The surface this binder covered on its target, a bacterial pyridoxamine 5'-phosphate oxidase N-terminal domain-containing protein, ran from a helical region across several strands and loops, mixing aromatic and aliphatic patches with a number of arginines.

Target sequence: MPSGPRRQAVRGGAAMFTQPMPWEGRSGGLSDREMAEFLAAPWNGRLATITPERTPHVTPVWYEYHPADRTIEIVARARSAFVRHIQADPHVAFHIADDVHLSHTRVLVEGTATIIEGPVAPHQSPRIRALVAKMVAKYIGPAGTEYAVRTDDRPRYLIRITPHKVTTWTGREWHPRYRRRE

Starting binder, a 68-residue minibinder with three helices: DDDDDDDNEKILNSILSFLRSILSDQGVSDKVSDKIVSFYRSRYEAEKSRALLIYLLEQVINAGDFFF

Modelled complex:
């Protein structure tokens, strides 16, 4: 949520910028705490999978980050194409970005996706039901849980992404080649 | 500046109308829809930027994908 723990806004440069990022006095990557705080907000995640034809596929998804395990969970419809992709080849990338603020905080995860449970209806799985309720409240608000009950009989998969490499970036600094020199 | 605020409000209203349409197609009651729409409106009121409106539109589209 852009209006949650507010990061200090940074005025963007018009061309290639040279100013340091004001967030916690640095430009570049996130600490573990900063990453957990960023990922707690309801950003859109973008899941990259490999199709059976060995081509890239990208799906926007909701997610939940678990700082203690450093894993990401996704709840998928049983008929979602990316579930079949993961079943055949578990290598994935997952990208989360703040597309609203000039700090443009980004997290890129490269790792593997594992189907933890499913296909199962949420009313038959306390684990999936709890995660759905948490995601719905985060992404569409508390009233969304009333709607989620209407879909409580639709089969879902619980998918966990285990990172092998995490790259983070925040701030208005661009590649040094593009920074204005004055 | 006043024109930019007026334009943003028109865009917001279009996004919220689209959200109501999706919720109605899925059988969501007007009472629940009002609360969900109010949640999205309050997000915009907290920051009031064009970038936030684009983000909210994507969220509305993804809400449909999450449930269906």
């Amino acid at each position: 949520m852009p209006s949650g723990p507010r990061r200090q806004a940074v005025r963007g440069g018009a061309a290639m910028f040279t100013q340091p990022m004001p967030w916690e006095g640095r430009s570049g990557g996130l600490s573990d705490r900063e990453m957990a705080e960023f990922l707690a907000a309801p950003w859109n995640g973008r899941l990259a999978t490999i199709t059976p034809e060995r081509t890239p596929h990208v799906t926007p998804v909701w997610y939940e980050y678990h700082p203690a395990d450093r894993t990401i969970e996704i709840v998928a419809r049983a008929r979602s194409a990316f579930v079949r992709h993961i079943q055949a080849d578990p290598h994935v990338a997952f990208h989360i970005a703040d597309d609203v603020h000039l700090s443009h905080t980004r997290v890129l995860v490269e790792g593997t996706a594992t189907i933890i449970e499913g296909p199962v209806a949420p009313h038959q799985s306390p684990r999936i039901r709890a995660l759905v309720a948490k995601m719905v409240a985060k992404y569409i608000g508390p009233a969304g849980t009333e709607y989620a009950v209407r879909t409580d009989d639709r089969p879902r998969y619980l998918i966990r992404i285990t990172p092998h490499k995490v790259t983070t970036w925040t701030g208005r600094e661009w590649h040094p080649r593009y920074r204005r020199r004055e | 500046d006043d024109d930019d605020d007026d334009d943003n409000e028109k865009i917001l209203n279009s996004i919220l109308s689209f959200l109501r349409s999706i919720l109605s197609d899925q059988g969501v009651s007007d009472k629940v829809s009002d609360k969900i729409v109010s949640f999205y409106r309050s997000r915009y009121e907290a920051e009031k930027s064009r970038a936030l409106l684009i983000y909210l539109l994507e969220q509305v589209i993804n809400a449909g994908d999450f449930f269906f």

All structures and binding outcomes here were computed predictions, not measurements. Each round mutated the reference, meaning the best binder so far, and only gains were carried forward.

The first round put aspartate in place of Glu58 and tyrosine in place of Asp65, both in the third helix. Judged against the reference, the predicted hold was neither firmer nor looser. The shorter acid kept the salt bridge to target Arg46 but lost its contacts with target Asn44, while Tyr65 made a backbone hydrogen bond to target Arg77. Either both mutations mattered little or they offset each other.

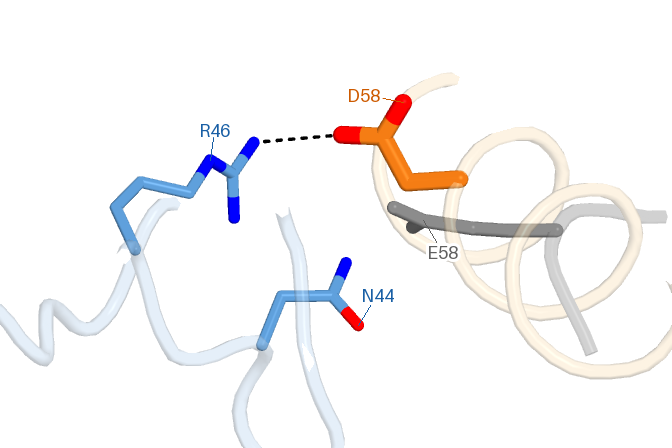
Aspartate in place of Glu58 near Asn44 and Arg46, with the old side chain gray, the new one orange and target residues blue. Here and below, any dashes link polar atoms that lie close in one sampled model; the text counts only contacts that most of the models share.

Following the introduction of asparagine in place of Ser49, modelled binding was unchanged. Both small polar residues only grazed target Val100 from the loop before the third helix.

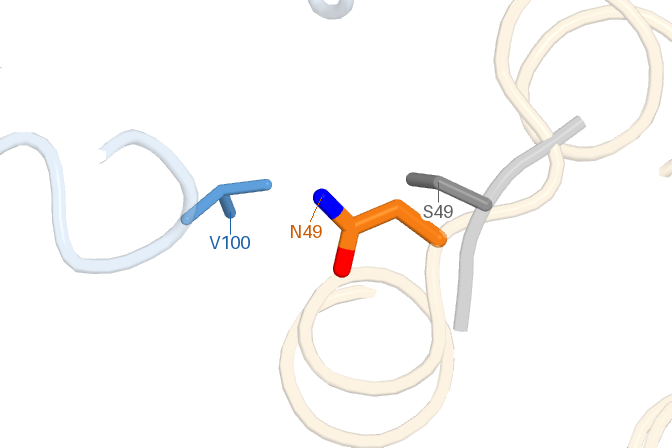
Asparagine in place of Ser49, with target Val100.

With leucine in place of Gln26, the binder was expected to bind just as strongly. The glutamine, in the first helix, had rested against target Tyr147, whereas leucine merely brushed target Arg150 and Thr151. That packing seemed dispensable.

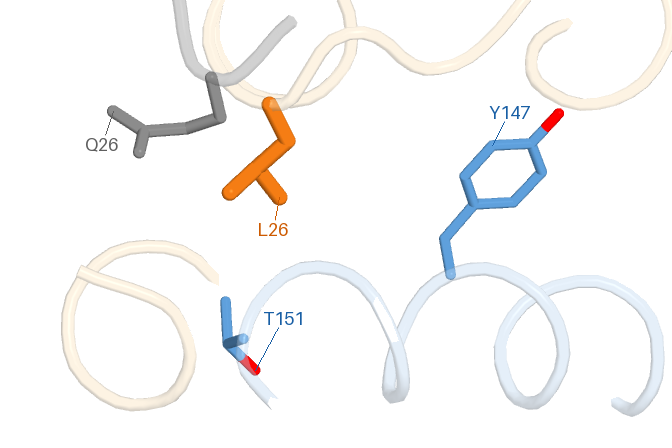
Leucine in place of Gln26, with target Tyr147 and Thr151.

Next came glutamate in place of Gly27 and phenylalanine in place of Ser49. Beside the reference, this variant was predicted to bind far worse, and no reliable bound arrangement emerged. Gly27 had made a backbone hydrogen bond to target Arg150, and its loop may need glycine's flexibility. Phenylalanine might also have been too bulky at position 49, so the blame could not be assigned.

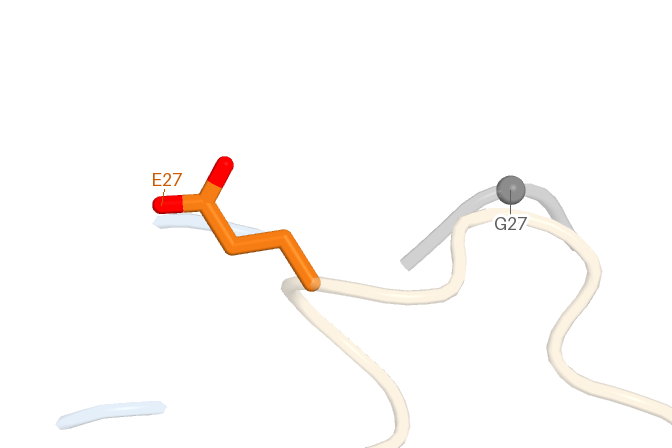
Glutamate in place of Gly27, laid onto the earlier design's pose, with no target residue close enough to draw.

Isoleucine in place of Asn62 gave a firmer predicted hold and became the reference. Asparagine, in the third helix, had offered a hydrogen bond to target Asn44. Isoleucine instead nestled against target Asn44, Pro60, Val61 and Trp62, and binder Phe66 reached target Val75. Covering this largely nonpolar patch was probably worth more than the polar bond.

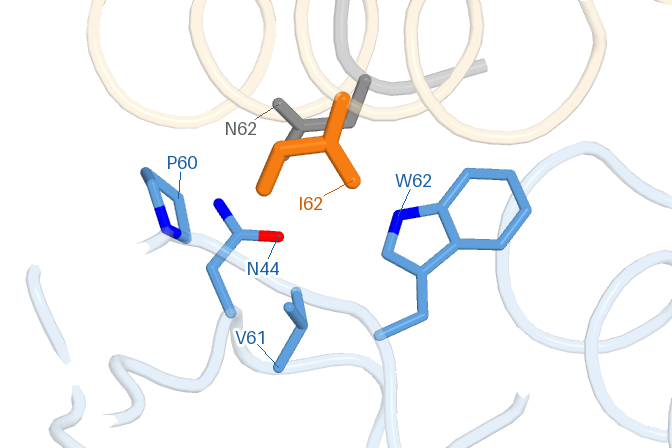
Isoleucine in place of Asn62, with target Asn44, Pro60, Val61 and Trp62.

After isoleucine went in place of Val32, the complex showed no change in computed binding. Valine had packed from the second helix against target Ala143 and Glu146. The larger residue only skimmed these and Tyr147, so its extra carbon apparently found nothing useful to fill.

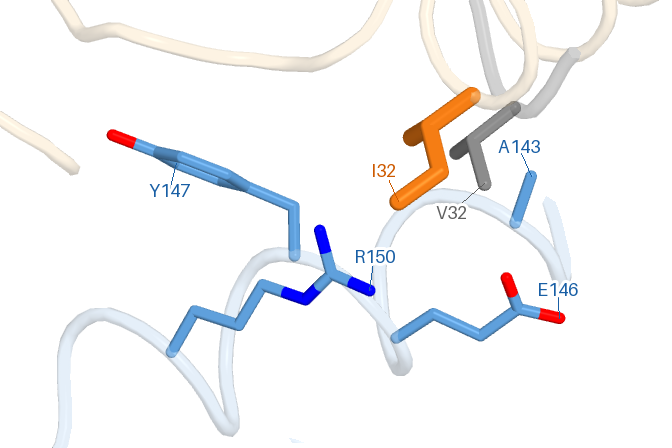
Isoleucine in place of Val32, with target Ala143, Glu146, Tyr147 and Arg150.

Given alanine in place of Val37 and valine in place of Glu47, the binder was expected to bind less strongly. Position 37, in the second helix, had no lasting target contact either way. Loop residue 47 traded a hydrogen bond to target His101 for packing on target Phe17. That trade was the likelier cause, although an effect of alanine on the binder's fold could not be excluded.

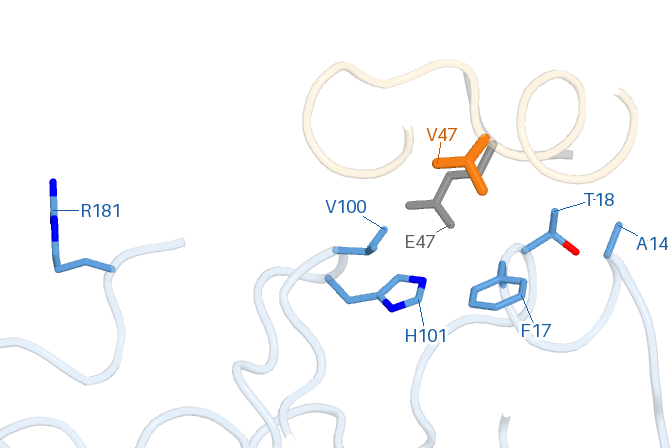
Valine in place of Glu47, with nearby target residues including Phe17, Val100 and His101.

The following round paired isoleucine in place of Val32 with valine in place of Glu47, and next to the reference it was predicted to bind worse. Ile32 packed on target Ala143 and Glu146 as valine had, and Val47 again exchanged target His101 for Phe17. Since Ile32 alone had been neutral, this pointed to the loss of Glu47, whose carboxylate could accept a hydrogen bond that valine could not.

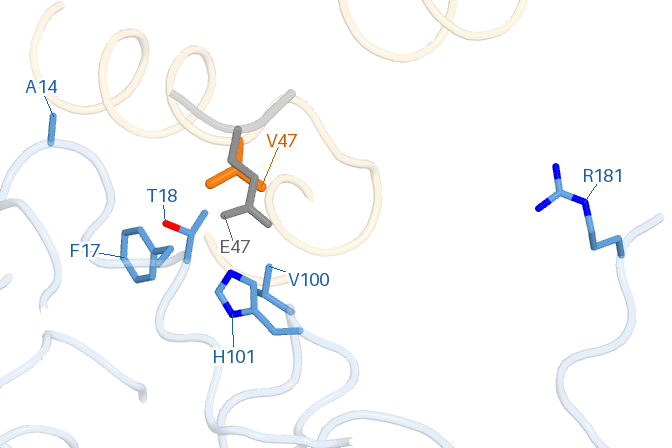
Valine in place of Glu47, with target Phe17, Thr18 and His101 among the residues drawn.

With arginine in place of Glu58, the modelled hold was looser than the reference's. Glutamate had paired with target Arg46 and hydrogen-bonded to target Asn44, despite lying near the like-charged target Asp99. Arginine paired with Asp99, but left Asn44 and put a positive charge beside Arg46. Given that aspartate had been tolerated, the Arg46 pairing appeared to be the more valuable one.

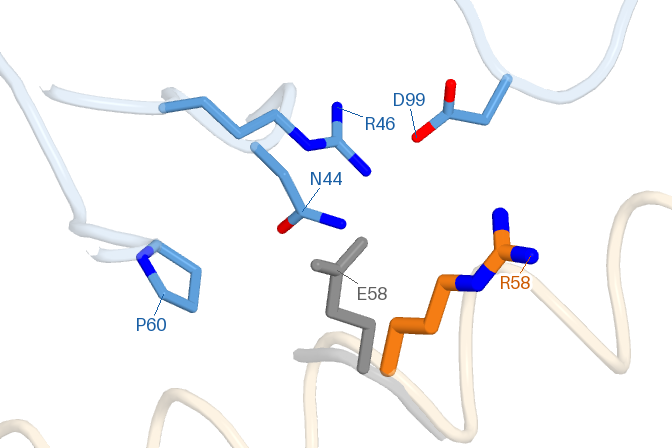
Arginine in place of Glu58, with target Asn44, Arg46, Pro60 and Asp99.

Following the introduction of serine in place of Phe68, the binder's last residue, predicted binding improved, and this variant became the reference. Phenylalanine had been making just a backbone hydrogen bond to target Arg154. Serine kept it and added hydrogen bonds to target Arg77 and Arg79. A small hydroxyl side chain plausibly suited this arginine cluster better than a nonpolar ring.

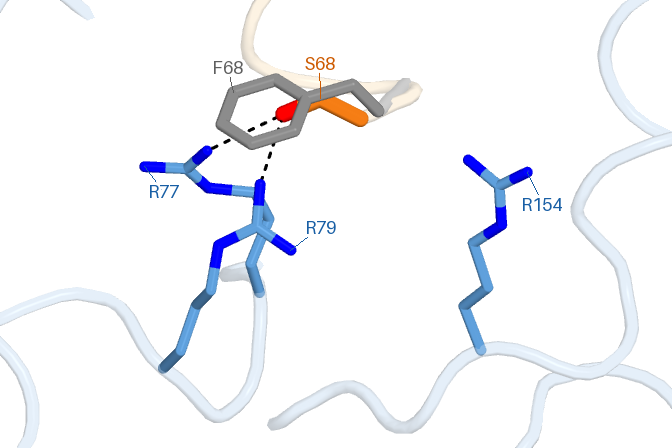
Serine in place of Phe68, with target Arg77, Arg79 and Arg154.

Carrying glutamate in place of Asp4, the binder was expected to bind as strongly as before. The charge stayed the same, and neither residue engaged the target from this end of the first helix.

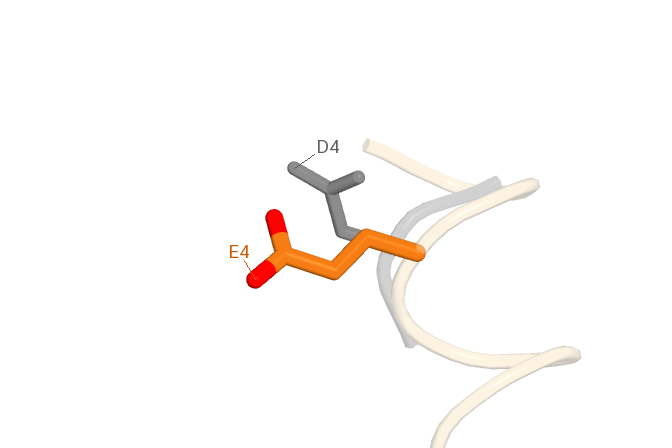
Glutamate in place of Asp4, with no target residue close enough to draw.

The variant with methionine in place of Phe67 was predicted to bind as well as the reference. At the end of the third helix, the ring had lain against target Trp62, Val136, Tyr147, Ala148 and Thr151. Methionine kept only Tyr147 and Thr151, plus the backbone bond to target Arg154. Binder Ala63 and Phe66 picked up contacts with Tyr147, which perhaps compensated.

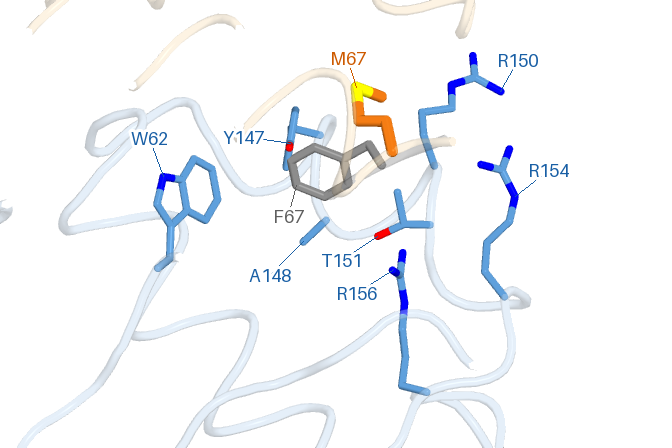
Methionine in place of Phe67, with target residues including Trp62, Tyr147, Thr151 and Arg154.

Glutamate in place of Arg43 loosened the computed hold. From the second helix, arginine had stretched along target Phe17 and Pro42 and hydrogen-bonded to the backbone of target Lys138 and Tyr139. Glutamate made no stable contact, presumably because it is shorter and cannot donate hydrogen bonds to backbone carbonyls.

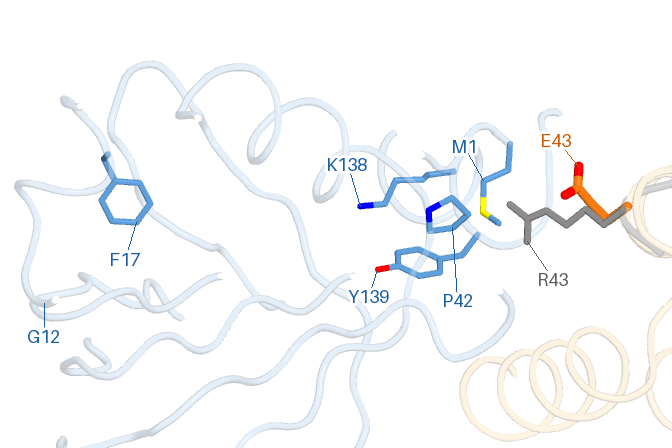
Glutamate in place of Arg43, with target residues including Phe17, Pro42, Lys138 and Tyr139.

Once glycine stood in place of Ile62, modelled binding was severely impaired. The packing on target Asn44, Pro60, Val61 and Trp62 dwindled to a faint touch on Trp62, and binder Gln59 lost its hydrogen bond to that tryptophan. Glycine likely left the patch uncovered and may also have destabilized the helix.

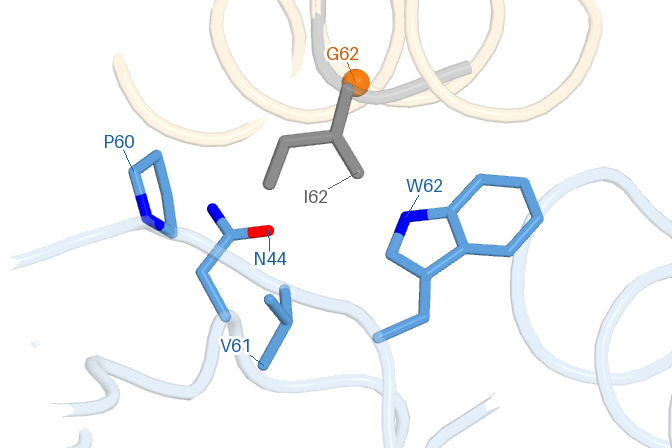
Glycine in place of Ile62, with target Asn44, Pro60, Val61 and Trp62.

With glutamate in place of Ser49 and glutamine in place of Ser68, the binder was expected to bind less strongly. Position 49 still only grazed target Val100, while Gln68 lost serine's hydrogen bonds to target Arg77, Arg79 and Arg154. Glutamine may have been too long for the site, though the two mutations were not tested separately.

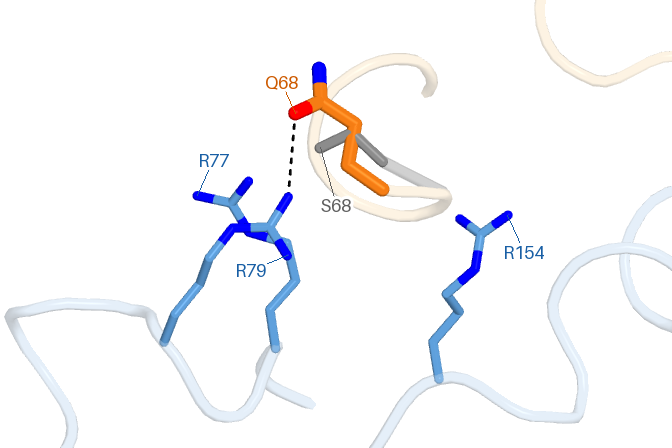
Glutamine in place of Ser68, with target Arg77, Arg79 and Arg154.

Lysine in place of Val32 and leucine in place of Arg43 came next, and the variant was predicted to bind worse than the reference. Lys32 gained a salt bridge to target Glu146 but left target Ala143. Leu43 retained target Phe17 while losing Pro42 and both hydrogen bonds to the target backbone. This echoed the glutamate result at position 43, although lysine could have contributed.

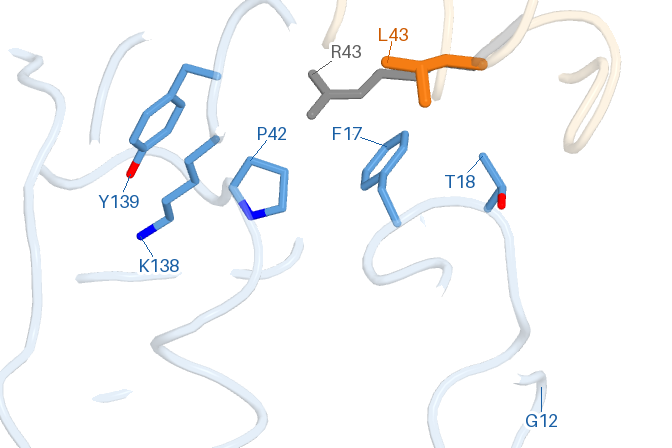
Leucine in place of Arg43, with target residues including Phe17, Pro42, Lys138 and Tyr139.

With alanine in place of Val28 and phenylalanine in place of Tyr40, the predicted hold was firmer, and both were carried forward. Loop residue 28 still touched target Tyr147, and Phe40, in the second helix, still packed on target Ile140 despite losing the hydrogen bond to the backbone of target Tyr139. Binder Val32 and Ile36 newly reached Tyr147, suggesting that the helix settled closer, but neither mutation could be credited alone.

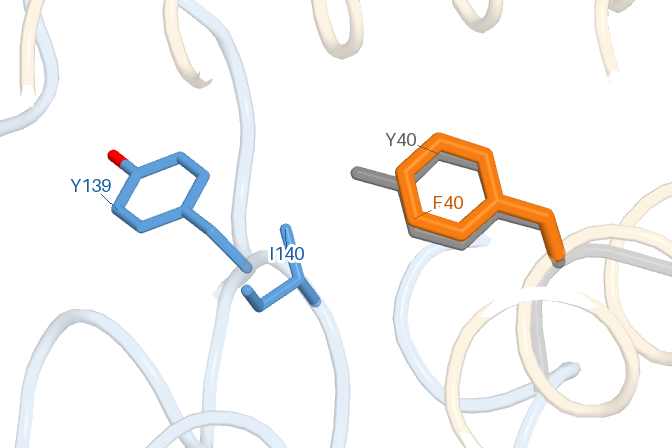
Phenylalanine in place of Tyr40, with target Tyr139 and Ile140.

Following the introduction of glycine in place of Ile61, computed binding was unchanged. Neither residue made a persistent target contact from this spot in the third helix. Binder Arg43, Leu52 and Tyr55 lost their packing on target Phe17, with no evident cost.

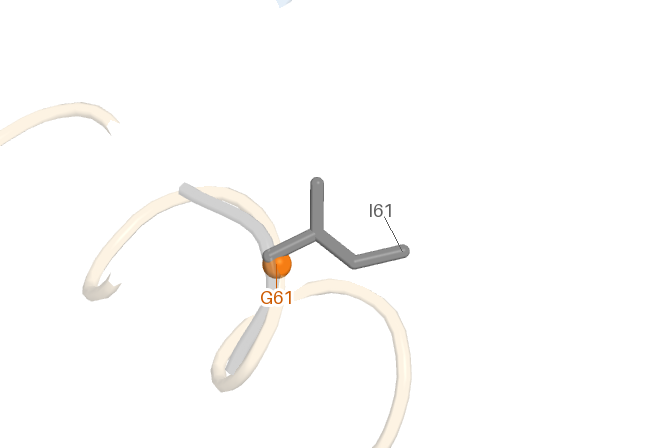
Glycine in place of Ile61, with no target residue close enough to draw.

The best design overall therefore carried Ala28, Phe40, Ile62 and Ser68. It was predicted to bind far better than the starting binder, with a confidently modelled interface.

Final sequence: DDDDDDDNEKILNSILSFLRSILSDQGASDKVSDKIVSFFRSRYEAEKSRALLIYLLEQVIIAGDFFS

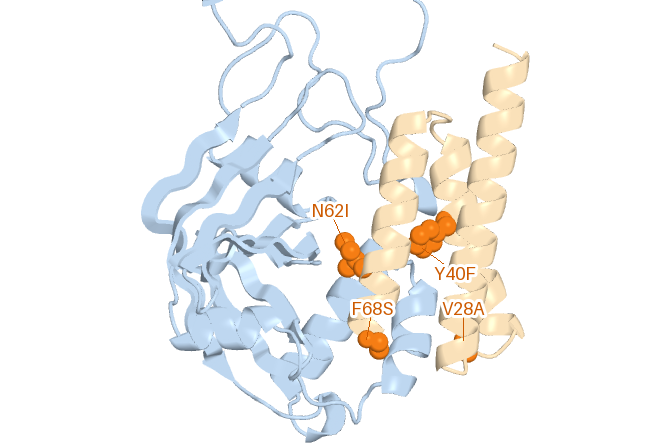
The final complex, with the target pale blue, the binder pale orange and side chains that differ from the start as orange spheres.

For this target, the predictions favored a nonpolar core of contacts edged with specific polar partners. In the core, binder Ile62 covered target Pro60, Val61 and Trp62, flanked by binder Phe66 and a large hydrophobic residue at 67, where methionine also served. Binder Ile36, Phe39 and Phe40 gathered around target Ile140, with the pairing of Ala28 and Phe40 preferred.

At the edges, the predictions favored arginine at binder position 43 for the target backbone at Lys138 and Tyr139, glutamate at 47 for target His101, an acid at 58 for target Arg46, and serine at 68 for target Arg77 and Arg79. They argued against glycine at 62, charge reversal at 43 or 58, and exchanging the hydrogen bonds at 43 or 47 for nonpolar contact. Longer residues at 68 looked unpromising, as did combining glutamate at 27 with phenylalanine at 49.